How does a nanobody grip a surface made largely of prolines, valines and threonines, with only scattered charges? That is the problem posed by this site of loops, helices and strand on a YCII-related domain-containing protein from Micrococcales.

Target: MSDDGRPSNLTSPDERTTSPTTDRYDESEDDMPEDDLPETVWFALQHSRGPTVPAGTAVADDPGIAEHYAFLRRRLAAGQLVAAGPLADEPGAGLTVLAVDTLDEAERLATRDDQSVVAGVLTVRVRPWRVVLRGSAR

Starting nanobody: EVQLVESGGGLVQTGDSLRLSCAASGSFDDFPATAWFRQAPGKQRELVARVTYSGSIYYADFAKVRFTISRDTAKQTVYLQMSSLRPEDTAVYYCAVSTPYDGYWGQGTQVTVSS

The predicted pose of the binder on its target:
């Protein structure tokens, strides 16, 4: 039963009905409250076409975009790059996910180290991303 | 909020020189990149030149021999020096600045080159 005792229970289970022995969690790591564990926060860098790219020129054809790839290689070599790539639905749009310690560090890397952003070839929006679920699919 | 004001445009003859200026109400130190664009009647706006705070410069092919972009940090002004002007340089010239997050344009200054 449930009854529902807890706020809105979902349990059900009912089938699970009774504890089976208590896989209760006063014990174990399985029973630790989630808020006792540090959350993983990564930083999403969302890129868009910048204001200094000439009209009619694709961002990929601006010579300054090479600096964006140099930035990505530096983040990869530093062990800070989770993933990066263009967003296929909008030319010039991209997403880079960094594993660094603070928003300030992510902002500094995104706005000062990436010379494509410095030159106005890309603009960037830096967003903290709380990683609640992580899969392993390819 | 930064406002950009271009000046120095006007009517000149083929072969003349002209210097355009762009002043900001704030500081250009807050803008990693500054650029000049132009738009001739019936054409798309095109980049003339851009410069970063570290001094890196890019010129469009039509500009790299005859035009020079520069920043004067003390005066908080960006210039476009244009030499050997031709009728095809007739356009509205716009100053632009870039932050990491966005871009801003001035209202433009007209340059007309007569034969």
């Amino acid at each position: 039963m449930s009854d529902d005792g807890r706020p809105s229970n979902l349990t059900s289970p009912d089938e699970r009905t009774t504890s089976p022995t208590t896989d209760r969690y006063d014990e174990s790591e399985d029973d630790m409250p989630e808020d006792d564990l540090p959350e993983t926060v990564w930083f999403a860098l969302q890129h868009s076409r910048g204001p200094t790219v000439p009209a009619g020129t694709a961002v990929a054809d601006d010579p300054g975009i090479a600096e964006h790839y140099a930035f990505l290689r530096r983040r990869l070599a530093a062990g800070q790059l989770v993933a990066a790539g263009p967003l296929a639905d909008e030319p010039g749009a991209g997403l880079t996910v960094l594993a660094v310690d603070t928003l300030d560090e992510a902002e500094r890397l995104a706005t000062r180290d990436d010379q494509s952003v410095v030159a106005g070839v890309l603009t960037v929006r830096v967003r903290p991303w709380r990683v609640v679920l992580r899969g392993s699919a390819r | 909020e930064v406002q950009l004001v271009e000046s120095g445009g006007g009517l000149v003859q083929t072969g003349d020189s002209l210097r355009l200026s762009c002043a900001a109400s704030g500081s250009f130190d807050d803008f990693p990149a500054t650029a000049w664009f132009r738009q001739a009647p019936g054409k798309q706006r095109e980049l003339v030149a851009r410069v970063t705070y570290s001094g890196s410069i890019y010129y469009a092919d039509f500009a790299k021999v005859r035009f020079t972009i520069s920043r004067d940090t003390a005066k908080q002004t960006v210039y476009l020096q244009m030499s050997s002007l031709r009728p095809e340089d007739t356009a509205v010239y716009y100053c632009a600045v870039s932050t990491p997050y966005d871009g801003y344009w001035g209202q433009g200054t007209q340059v007309t080159v007569s034969s």

Every structure and change in binding here comes from computation, not experiment. Numbering is sequential along each chain. Each round makes swaps in the binder's baseline, the best design so far.

## Round 1

Q: Tell me, does A33F+P100V compromise binding?

A: Yes, severely, the prediction says. In the baseline, A33 in CDR1 rests against target A119, while P100 in CDR3 meets target T111 and hydrogen-bonds backbone to backbone with target V124. The variant has no reliable placement. Phenylalanine may crowd the interface, or valine may loosen a loop that proline stiffened.

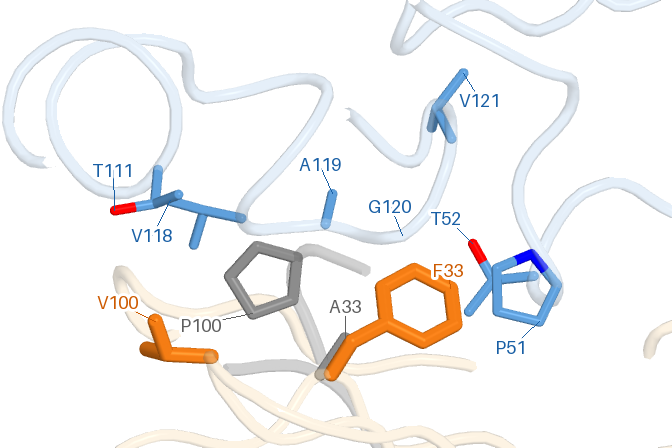
A33F+P100V overlaid on the baseline pose near target T111 and A119, with old side chains gray, new ones orange and target residues blue. Here and below, any dashes link polar atoms that lie close in one sampled model; the text goes by what most predictions agree on, which may be fewer bonds.

## Round 2

Q: Give me a call on P32L+Y58V: keep, cut, or indifferent?

A: Cut; predicted binding worsens sharply. P32 in CDR1 has no stable contact to lose, but Y58 in CDR2 lies against target P63. Valine may be too short to replace that ring, though with the variant's pose uncertain, either swap could be responsible.

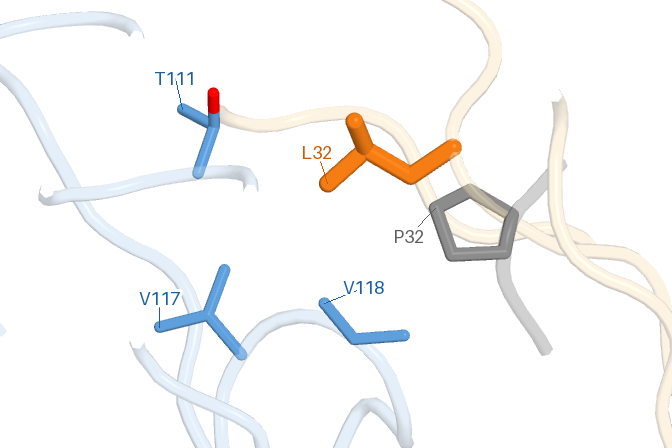
P32L with target T111, V117 and V118.

## Round 3

Q: Is R50Y+Y58F+Y101L predicted to be the better binder?

A: No, predicted far worse. R50 in CDR2 forms a salt bridge with target D62 and a hydrogen bond to target T52's backbone. Y101 in CDR3 hydrogen-bonds to target E107 and touches T111. The swaps remove that charge and hydroxyl, plausibly costing more than trimming Y58 beside target P63. No dependable pose emerges.

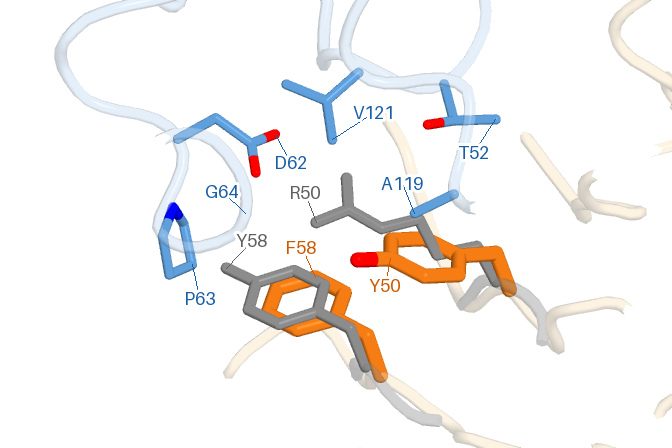
R50Y+Y58F overlaid on the baseline pose near target T52, D62 and P63.

## Round 4

Q: Does Y101R+D102N+G103Y compromise binding?

A: Yes, modelled binding drops steeply. In CDR3, D102 only grazes target T123, and G103 target P51. Arginine could in principle pair with target E107, but it lacks Y101's ring, and a bulky residue at 103 may distort the loop. The variant cannot be placed well enough to tell.

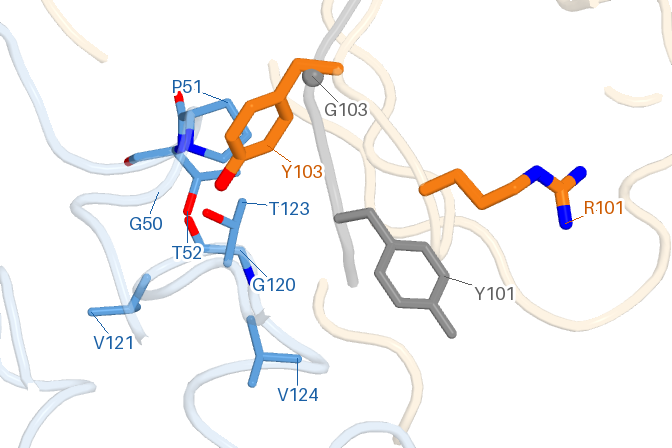
Y101R+G103Y overlaid on the baseline pose near target P51, T123 and V124.

## Round 5

Q: Keep, cut, or indifferent on R50T+T52I+P100Q?

A: Cut; expected binding is much weaker, and the pose is unresolved. Threonine at 50 cannot replace the salt bridge to target D62. Isoleucine enlarges binder T52, a CDR2 residue already against target V118 and A119, and glutamine removes P100's rigidity. Any of these could matter.

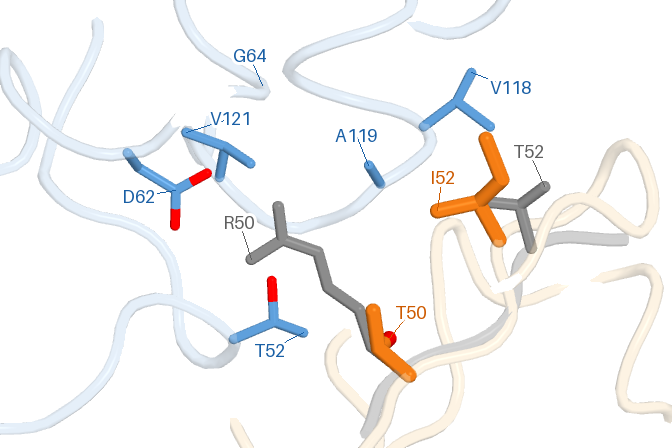
R50T+T52I overlaid on the baseline pose near target D62, V118 and A119.

## Round 6

Q: Is A33N+T52G predicted to bind better?

A: No, predicted far worse. Binder A33 and T52 both touch target A119. Asparagine brings a polar amide to that nonpolar spot, while glycine removes the side chain that also meets V118. This is a likely mismatch, although no trustworthy pose confirms it.

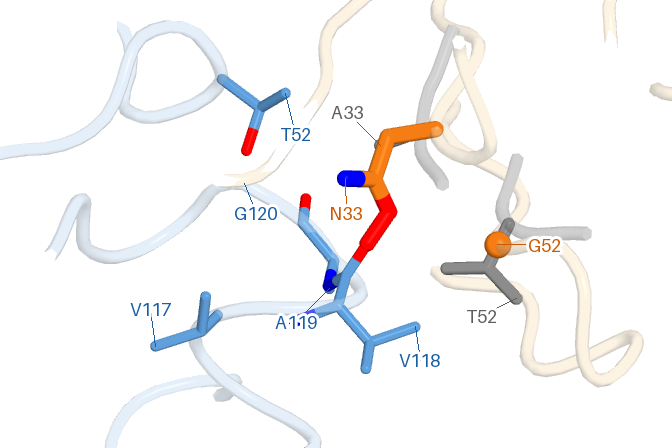
A33N+T52G with target V118, A119 and G120.

## Round 7

Q: Tell me whether P32T compromises binding.

A: It doesn't; it strengthens predicted binding and enters the baseline. Where proline made no lasting contact, T32 nestles against target V118 and hydrogen-bonds to its backbone. Threonine can donate hydrogen bonds, which proline cannot. That gain apparently outweighs losing the contacts of binder Y53 with target V118 and framework W105 with target P51.

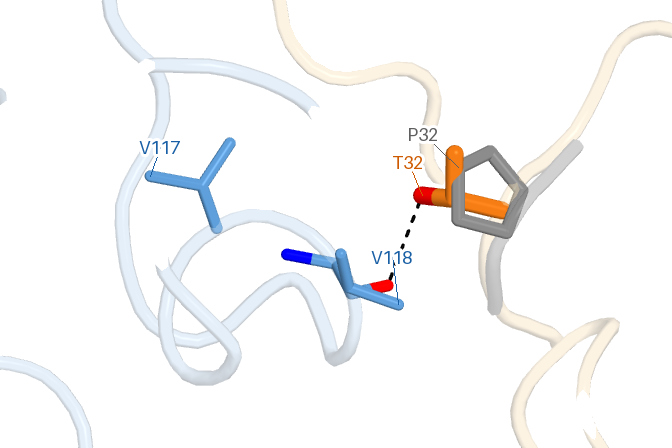
P32T with target V117 and V118.

## Round 8

Q: What is the call on A33M+R50N+P100I?

A: Cut; computed binding falls a long way, with no convincing pose. Methionine adds bulk beside target A119, and asparagine gives up the charge facing D62. Isoleucine stays nonpolar but cannot constrain the backbone like P100, which now touches target V117 as well as T111. Their separate costs are unknown.

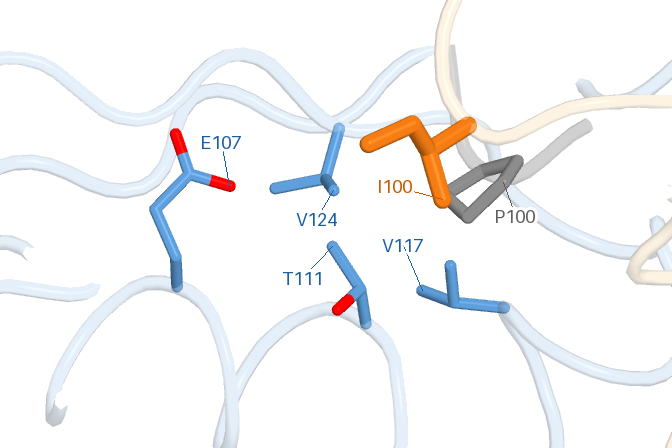
P100I overlaid on the baseline pose near target T111, V117 and V124.

## Round 9

Q: Is the I57T+S98A variant predicted to be the better binder?

A: Yes, predicted better, so both swaps carry forward. Position 57 in CDR2 has no consistent target contact before or after. In CDR3, A98 meets target P51 as serine did, and binder W105 regains its contact with P51. Shedding a hydroxyl may suit that nonpolar ring, but neither swap is tested alone.

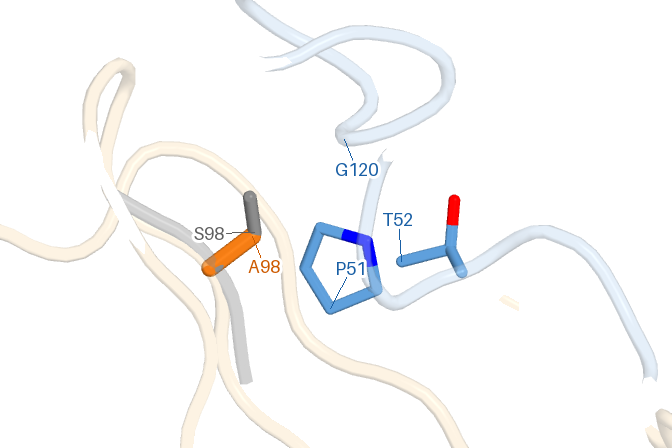
S98A with target P51, T52 and G120.

## Round 10

Q: Does R50S+T52L+Y101D compromise binding?

A: Yes, heavily, according to the prediction. Serine abandons the salt bridge to target D62, and leucine adds bulk by V118 and A119. Aspartate puts a negative charge where Y101 bonded to the likewise negative target E107. Repulsion is plausible, but the variant's position is too uncertain to show it.

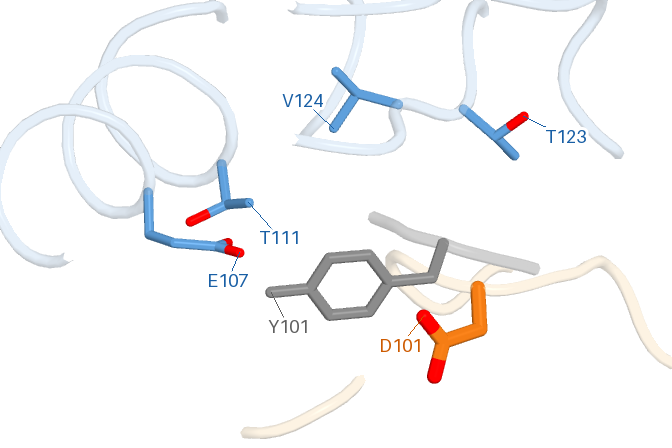
Y101D overlaid on the baseline pose near target E107 and T111.

## Round 11

Q: Y53I+P100W+G103L: keep, cut, or indifferent?

A: Cut; modelled binding is far poorer. In this baseline, Y53 in CDR2 again touches target V118, P100 sits against T111 and V117, and G103 skims P51. All the replacements are hydrophobic, yet no credible pose results. Tryptophan and leucine may be too large for this CDR3.

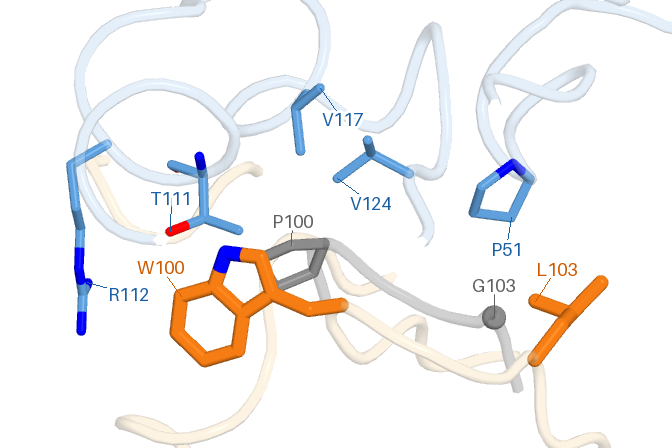
P100W+G103L with target P51, T111 and V117.

## Round 12

Q: Is A35P+T52S+P100G predicted to bind better?

A: No, predicted much worse, without a settled pose. A35 in CDR1 touches target T52, and proline there may disturb the binder's strand. Serine removes a methyl from binder T52 by target V118 and A119. Glycine at 100 may slacken the backbone that pairs with target V124.

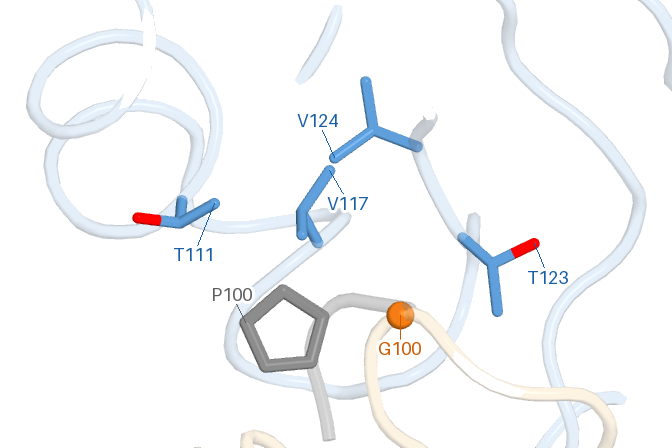
P100G overlaid on the baseline pose near target T111, V117 and V124.

## Round 13

Q: Tell me, does Y53D+V97F+D102L compromise binding?

A: No; predicted binding strengthens, and all three swaps join the baseline. D53 trades tyrosine's contact with target V118 for a salt bridge to R112. In CDR3, position 97 still only brushes target P51, and 102 brushes P51 and T123. The new charge pair is the most visible explanation, though its contribution is not isolated.

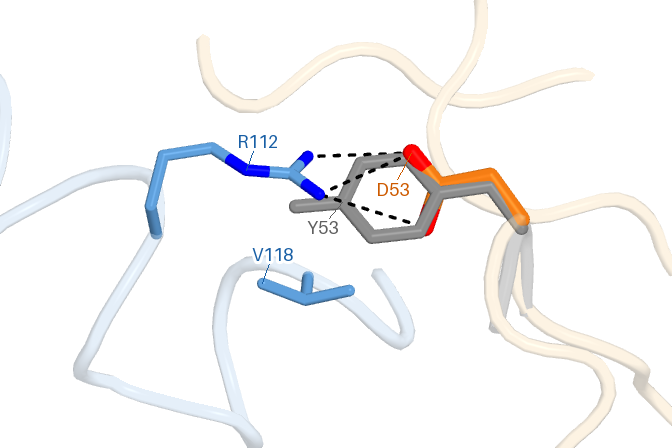
Y53D with target R112 and V118.

## Round 14

Q: Give me a call on A33F+T52G+Y101V.

A: Cut; expected binding deteriorates greatly. Phenylalanine enlarges the residue facing target A119, glycine strips away its neighbour's side chain, and valine cannot hydrogen-bond to target E107 as Y101 does. With no firm pose, the blame cannot be divided.

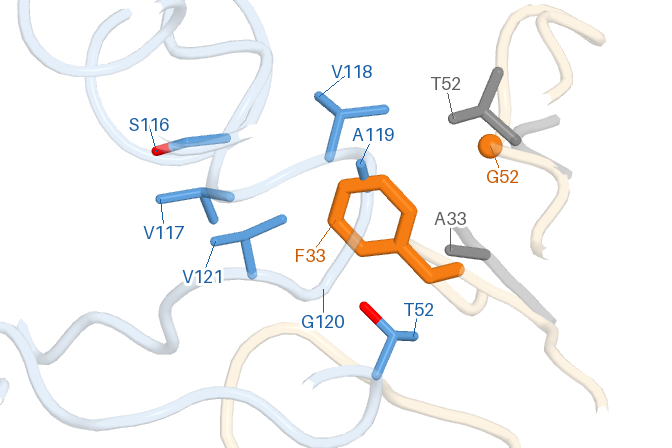
A33F+T52G overlaid on the baseline pose near target V118, A119 and G120.

## Round 15

Q: Is the A98F variant predicted to be the better binder?

A: No, predicted far worse. F98 keeps the contact with target P51 and reaches target T52, but the binder shifts. A35 loses target T52, framework F37 loses target P54, and P100's backbone bond to target V124 breaks. A space that accepts serine or alanine seems too tight for a phenyl ring.

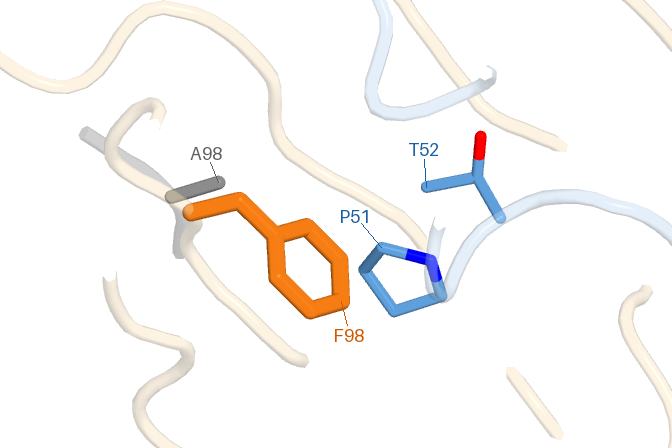
A98F with target P51 and T52, the old binder overlaid on the new pose.

## What the target wants

The best design comes from round 13 and carries P32T+Y53D+I57T+V97F+S98A+D102L. It is predicted to bind far better than the start, with a confidently modelled interface.

Final nanobody: EVQLVESGGGLVQTGDSLRLSCAASGSFDDFTATAWFRQAPGKQRELVARVTDSGSTYYADFAKVRFTISRDTAKQTVYLQMSSLRPEDTAVYYCAFATPYLGYWGQGTQVTVSS

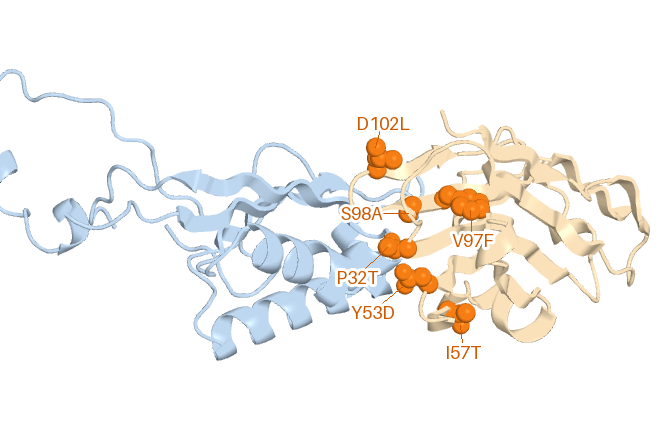
The final complex, with the target pale blue, the binder pale orange and side chains that differ from the start as orange spheres.

The predictions favor small side chains at the close contacts: binder A33 and T52 against target A119, A35 against target T52, and A98 against P51. Framework F37 and L47 cover target P54, and Y58 supplies a ring for P63. P100 meets target T111 and V117 while pairing with V124's backbone.

They also favor matched polar partners: binder T32 for target V118's backbone, R50 for D62, D53 for R112, and Y101 for E107.

Avoid bulk at binder position 98, where an added contact comes at the expense of established ones. Be wary of replacing binder A33, R50, T52, P100 or Y101. Every variant that does so is predicted far worse, although each carries several swaps, so no one of these residues is shown to be essential.